The target is a DUF6968 domain-containing protein from unclassified Hyphomicrobiales.

Target sequence: MLKRRLNLKIQNSLLFVDIRVFPPRESDGCWMCRYEIEWPEGRQTMEAGGSDSVQSLIGALQMIGADLYTSSYHRNGELQSLGDGWTGYGFPVPYNLRDALIGEDARFF

Starting binder sequence: MIRFYLFMVPVLYKDEDGKLVPGLVAVFVSSNDLNVKVRAKPDSENNRVLVRLESDSGEVYEEWYPLVGEQVYEVTLDGETLELDILFVR

This is the structural model for those sequences.
């Protein structure tokens, strides 16, 4: 299981957004990679698919990026970057959302 | 909440000379509320991809698309209009 925690600052409160990525599993002749994002309003559970386990994992990471960059927390400036010189969340996005990336996310993904 | 679904599959594309060239198909779906299962099966003999979308209710959208760059469509599933984006690169 892969894990990352992002910081979320809402007014004077510090909250966490826990992200989990589970091992890809084969289902009906394709591979599915489940991930979870623990938002303050509740857990989001999603899957990404691919022709092999690696592609499904890459897809899941890209979908996590999409969920983060389209969230109100990102729009409102509340979702914090990884830090340590990395502006962004450390996740790629699908090709059609590439323009949403900021900082080091945009440079390296 | 906007939801995103991605399915990626490598493909062999038949070029003008009949030679098989490796490529990639990526299918991206966005919805406002609907959970969608996305699948894609390439057909190298006819340079096309079968895209299948299935909702939790069991409603199915299934259609063939040519392997030609980026294509964007609106698709209705369970009364919700979804954006379907298909990218082929080689």

All structures and binding effects here are computed rather than measured, and the predictions may be mistaken.

## Variant 1: F7L and D85N

Would you keep the variant carrying F7L and D85N, or drop it?

Prediction: Drop it; modelled binding suffers.

In the starting binder, F7 in strand 1 rests against the target's C30, G49 and G50, while D85 in strand 7 hydrogen-bonds to the target's Y95 and N96. The variant yields no reliable bound structure, so its contacts are unknown. Losing the aromatic ring, the negative charge or both could be responsible. The starting design remains the current lead.

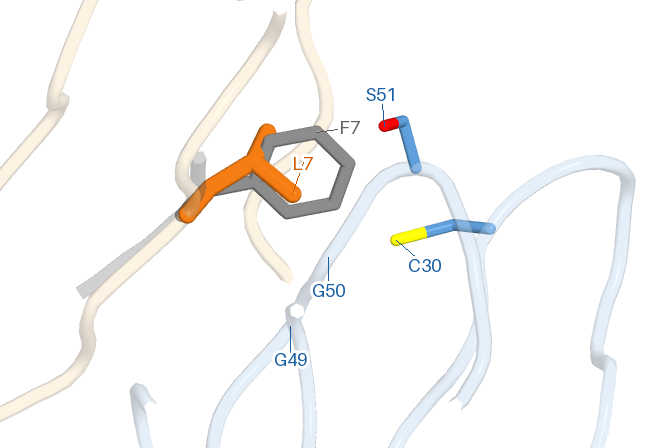
F7L beside target C30, G49, G50 and S51, with the old side chain gray, the new one orange and target residues blue. Here and below, any dashes link polar atoms that lie close in one sampled model; the text goes by what most predictions agree on, which may be fewer bonds.

## Variant 2: P10N

If you tried P10N, what would you anticipate for binding?

Prediction: An improvement.

P10, in strand 1, simply lies against target S51. Asparagine keeps that contact, bonds to S51 through its backbone and adds a hydrogen bond to target Q55, although binder V9 slips away from S51. A polar residue probably suits these polar neighbors better than proline, which cannot donate a hydrogen bond. This variant becomes the current lead.

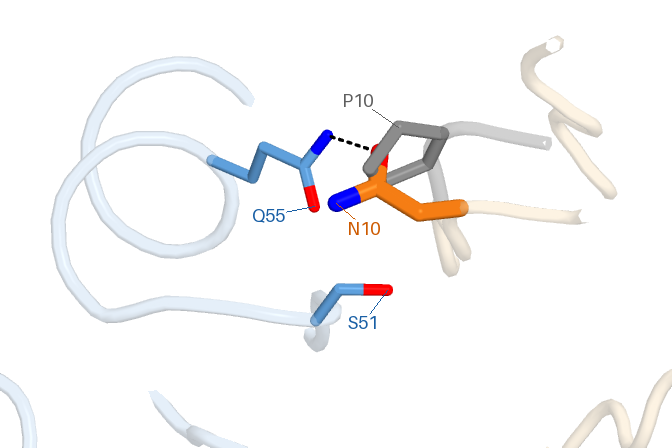
P10N with target S51 and Q55.

## Variant 3: F4Y

Does F4Y hurt or help binding to the target?

Prediction: Neither; computed binding is about the same.

F4, in strand 1, packs against the target's helical A66 and T70 and loop residue L97. Tyrosine holds the helix contacts but lets go of L97, while binder L6 picks up target P94. The added hydroxyl finds no bonding partner on the target and seems merely tolerated. The current lead keeps F4.

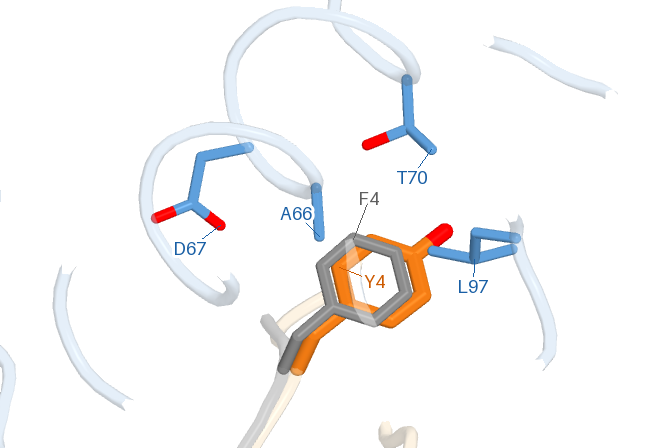
F4Y with target A66, D67, T70 and L97.

## Variant 4: E70Q

What is your verdict on E70Q?

Prediction: Neutral for binding.

Binder E70, in strand 6, only grazes target Y95 and N96, and glutamine only grazes Y95. With so little contact either way, removing the charge apparently matters little. The current lead is unchanged.

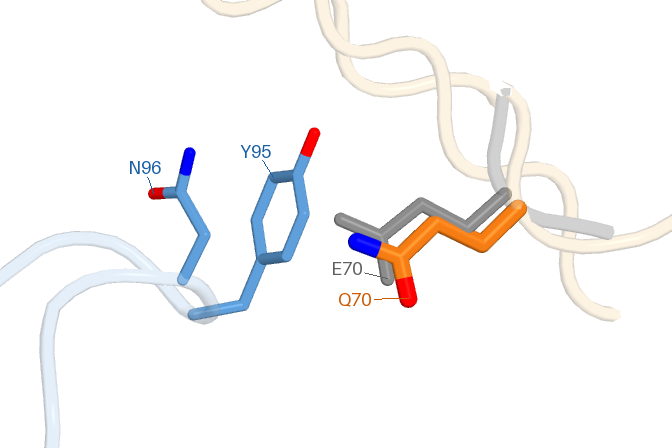
E70Q with target Y95 and N96.

## Variant 5: F7M and D85P

Is the combination of F7M and D85P likely to hurt the interaction?

Prediction: Yes, it is expected to hurt badly.

Again, no dependable complex emerges. Methionine lacks the flat ring that F7 lays over target C30 and G49. Proline removes the carboxylate and backbone NH of D85, the binder residue bonded to target Y95 and N96, and may also distort strand 7. Since these positions again change together, the blame cannot be divided. Neither substitution is kept.

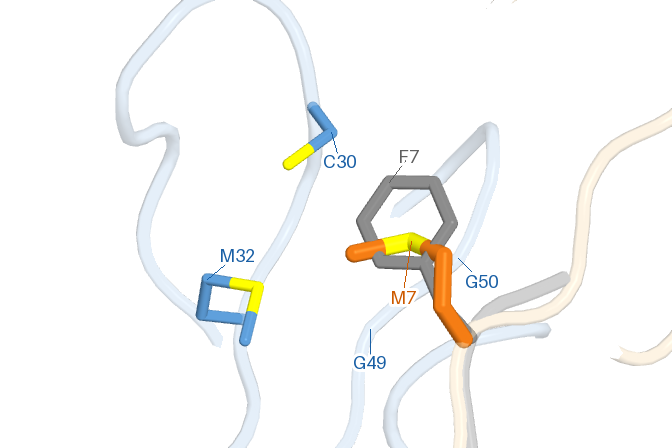
F7M with target C30, M32, G49 and G50.

## Variant 6: F4M and F28Q

What is the net effect of giving the current lead F4M and F28Q?

Prediction: A net loss in computed binding.

Methionine at binder position 4 touches target A66 but gives up T70 and L97. In strand 2, F28 spreads across the target loop from P94 to L97, whereas glutamine offers just a hydrogen bond to N96. Binder L6 also loses its backbone pairing with target G49 and its contact with G59. The new bond probably cannot repay these losses, though neither substitution is tested alone. Both are discarded.

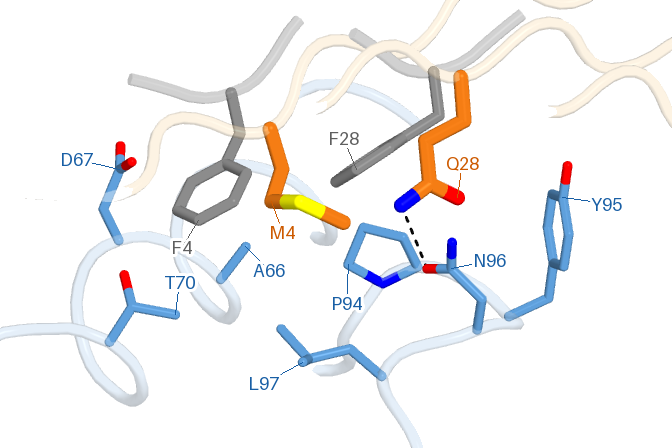
F4M and F28Q with target A66, T70 and the P94 to L97 loop.

## Variant 7: L87I

Would you keep the L87I variant or drop it?

Prediction: Drop it; binding is expected to weaken.

Either side chain at this strand 7 position packs against target Y95, but the neighbors change. Binder F28 loses its contact with Y95, and D85 loses packing and a hydrogen bond there. Binder V9 and N10 gain contact with target S51, apparently too little to compensate. Isoleucine branches closer to the backbone, which may disturb how Y95 is seated. L87 stays.

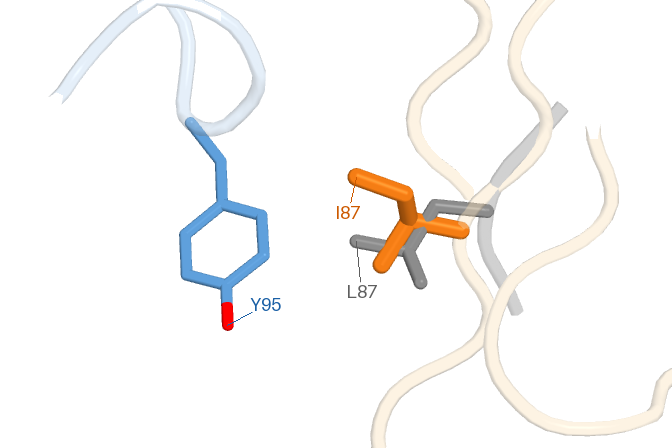
L87I with target Y95.

## Variant 8: F4L

What would you anticipate from F4L?

Prediction: Essentially no change in binding.

Leucine retains target A66 but no longer reaches T70 or L97. That suggests those outer contacts are dispensable, and that a sizeable hydrophobic side chain can serve here without being aromatic. The current lead still keeps F4.

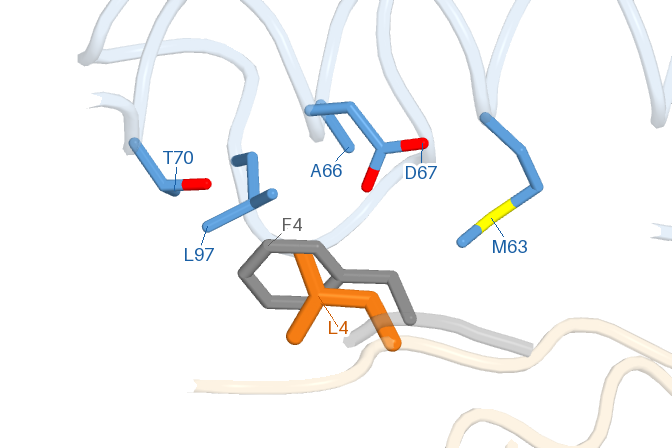
F4L with target M63, A66, T70 and L97.

## Variant 9: A26K

Does A26K hurt or help binding?

Prediction: It hurts.

A26, in strand 2, touches target Y95, as does the lysine that replaces it. Binder V9 and N10 even gain interactions with target S51, so the contacts do not explain the decline. One possibility is the cost of confining a flexible, charged side chain with no acidic partner. Lysine is not carried forward.

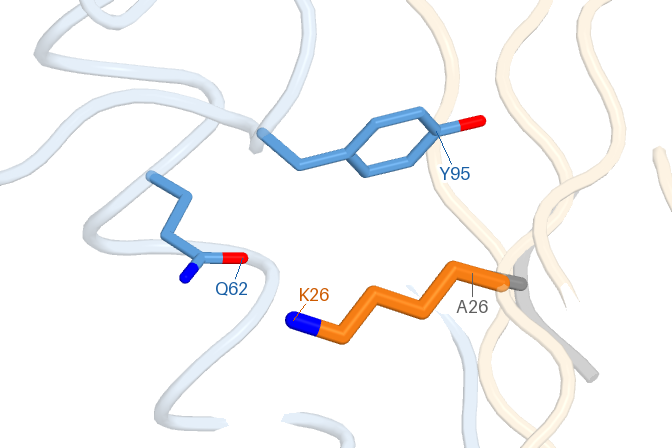
A26K with target Q62 and Y95.

## Variant 10: A26F

And your verdict on A26F?

Prediction: Beneficial for modelled binding.

The partner is still target Y95, so any explanation lies in the quality of the contact. Phenylalanine can plausibly cover more of the tyrosine ring than alanine does, without lysine's charge. A26F joins P10N in the current lead.

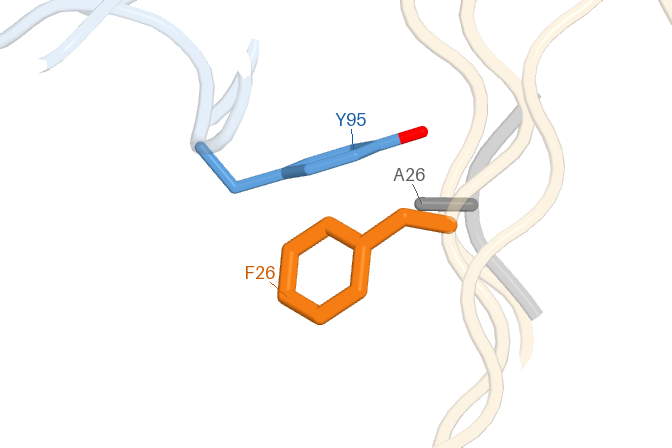
A26F with target Y95.

## Variant 11: F4E

Is F4E likely to hurt the interaction with the target?

Prediction: Yes, computed binding falls sharply.

Glutamate abandons F4's packing against target A66 and T70 and only brushes M46 and M63. Along strand 1, binder L6 loses target Q62 and N10 loses its hold on S51. New contacts from binder F7, M8 and F26 to target M32, Q62 and P94, respectively, do not rescue it. A negative charge probably fits poorly on a patch that accepts phenylalanine, tyrosine and leucine, particularly with target D67 nearby. F4 stays.

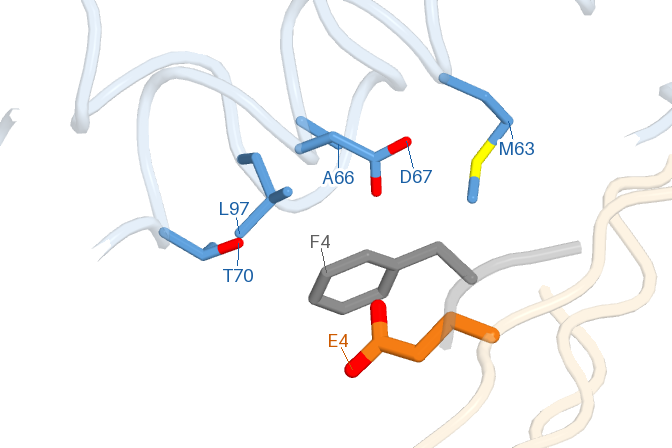
F4E with target M63, A66, D67, T70 and L97.

## Variant 12: F4L, Y5M, M8N and L87V

What is the net effect of combining F4L, Y5M, M8N and L87V?

Prediction: A net loss in binding.

In strand 1, L4 touches target M63 instead of A66 and T70, and M5 keeps target M46 while adding E47. N8 hydrogen-bonds to target Q55 but gives up M8's packing on I58 and backbone pairing with S51. Binder N10 also loses S51. Across the interface, V87 touches target Y95 and N96, while binder F28 trades Y95 for M63.

The loosening around target S51 may matter. F4L alone is neutral in an earlier lead, which casts suspicion on the other substitutions without singling one out. None is kept.

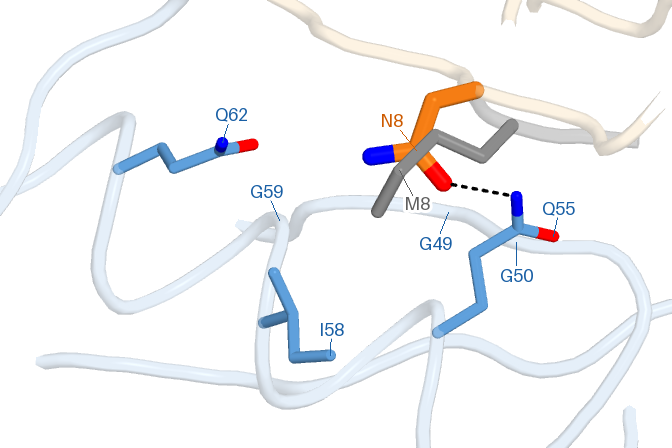
M8N with target G49, Q55, I58 and Q62.

## Variant 13: M8Q

Would you keep M8Q or drop it?

Prediction: Keep it; modelled binding improves.

Like methionine, glutamine pairs its backbone with target G49 and S51 and packs against Q55. It also hydrogen-bonds to the backbone of Q55, which seems to outweigh losing target I58 and binder L6's contact with G59. Its extra length over asparagine may let it bond while preserving the strand pairing, although asparagine is seen only alongside other changes. M8Q enters the current lead.

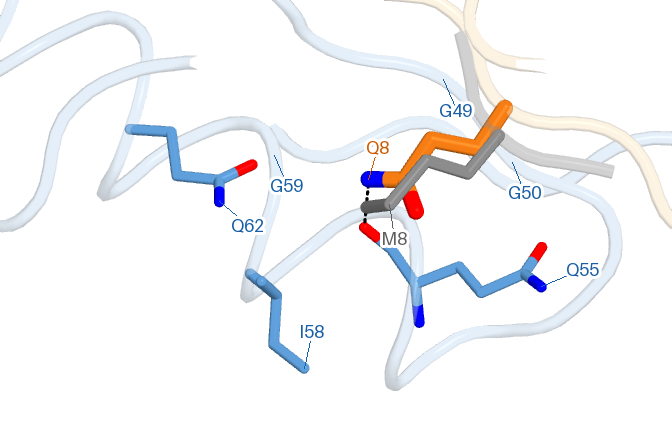
M8Q with target G49, Q55, I58 and Q62.

## Variant 14: Q8M, N10Y, L24M and F26M

If you tried Q8M, N10Y, L24M and F26M together, what would you anticipate?

Prediction: A steep decline in binding.

M8 regains target I58 but loses the bond to Q55's backbone and the pairing with S51. Y10 still bonds to target Q55 but leaves S51. In strand 2, M24 loses L24's faint touch on Q55, and M26 only skims target Q62 and Y95, where F26 packs on Y95. Binder F28 loses Y95 too, as do D85's hydrogen bonds, with only scattered packing gained elsewhere.

The variant replaces all the earlier favorable substitutions and appears to loosen both the S51 and Y95 regions, though each change's share is unknown. The current lead stands.

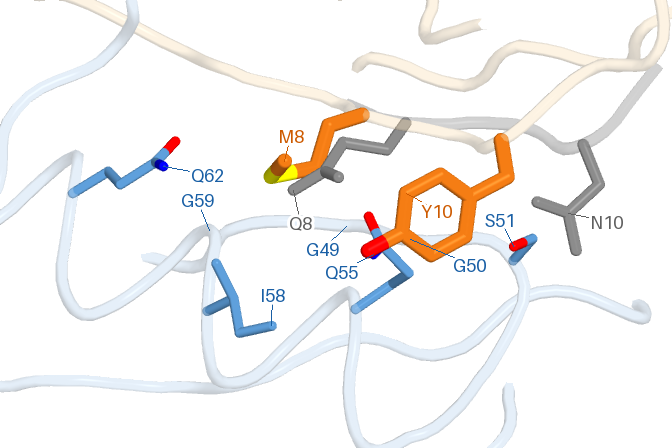
Q8M and N10Y with target G49, S51, Q55 and I58.

## Variant 15: L6I, F28V, S31T and E70R

Does the set L6I, F28V, S31T and E70R hurt or help binding?

Prediction: It helps.

I6 preserves backbone pairing with target G49 and packing on Q62 and M63, and adds G59 and P94. The smaller V28 keeps target P94 and Y95 but releases N96 and L97. R70 packs against Y95, which glutamate hardly reaches, and binder L87 gains a backbone hydrogen bond to that tyrosine. Position 31, in strand 2, has no lasting target contact before or after.

A closer fit around target P94 and Y95 is a plausible explanation, but no single substitution can claim it. All four enter the current lead.

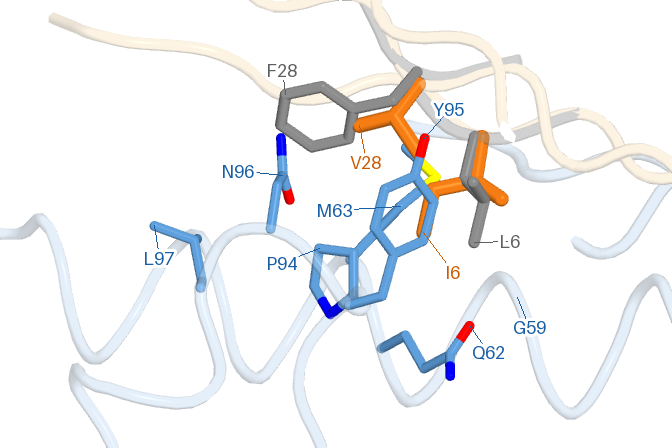
L6I and F28V with target G59, Q62, M63 and the P94 to L97 loop.

## Variant 16: S30R and I86M

What is your verdict on S30R with I86M?

Prediction: Beneficial for binding.

Binder position 30, in strand 2, makes no sustained target contact as serine or arginine. In strand 7, I86 scarcely meets target Y95, whereas M86 hydrogen-bonds to it through the backbone. Binder D85 gains a bond to target N96 and F7 gains G50, while F4 loses T70. Methionine may let the strand settle closer to the target loop, but an indirect effect of R30 cannot be excluded. Both are kept.

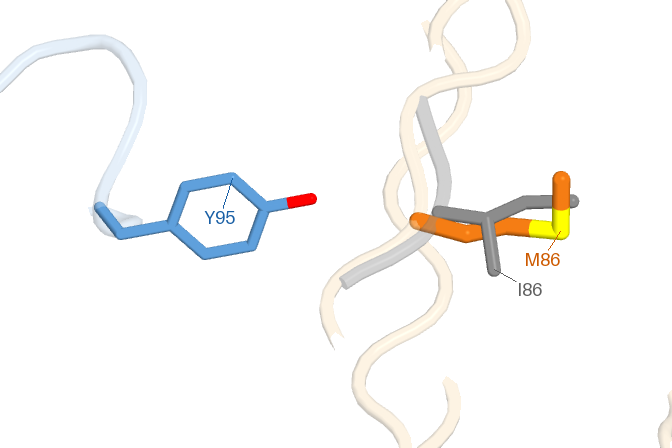
I86M with target Y95.

## What the predictions favor

Variant 16 is the best design overall, with a confidently modelled interface and far better predicted binding than the start. It carries L6I, M8Q, P10N, A26F, F28V, S30R, S31T, E70R and I86M.

Final binder sequence: MIRFYIFQVNVLYKDEDGKLVPGLVFVVVRTNDLNVKVRAKPDSENNRVLVRLESDSGEVYEEWYPLVGRQVYEVTLDGETLELDMLFVR

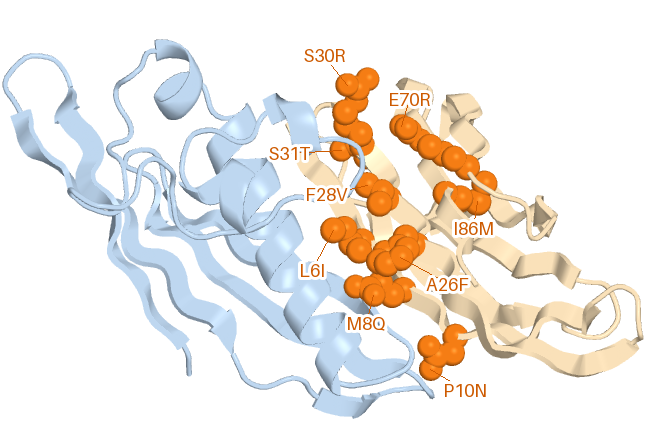
The final complex, with the target pale blue, the binder pale orange and side chains that differ from the start as orange spheres.

The predictions favor a binder whose first strand pairs with target G49 and S51 through the backbones of positions 6 and 8. That strand should begin with largely hydrophobic side chains: phenylalanine, tyrosine or leucine at 4 near target A66, and isoleucine or leucine at 6 against Q62 and M63. It should then turn polar, with Q8 and N10 bonding to target Q55.

The other anchor is target Y95. The favored arrangement surrounds it with the binder's aromatic F26, hydrophobic V28 and L87, and long R70, while positions 85 to 87 supply backbone hydrogen bonds. Binder F7, over target C30 and G49, and D85, bonded to Y95 and N96, are best retained, though they are only ever tested together.

The predictions argue against glutamate at binder position 4, lysine at 26, isoleucine at 87 and changes that loosen the hold on target S51 or Y95.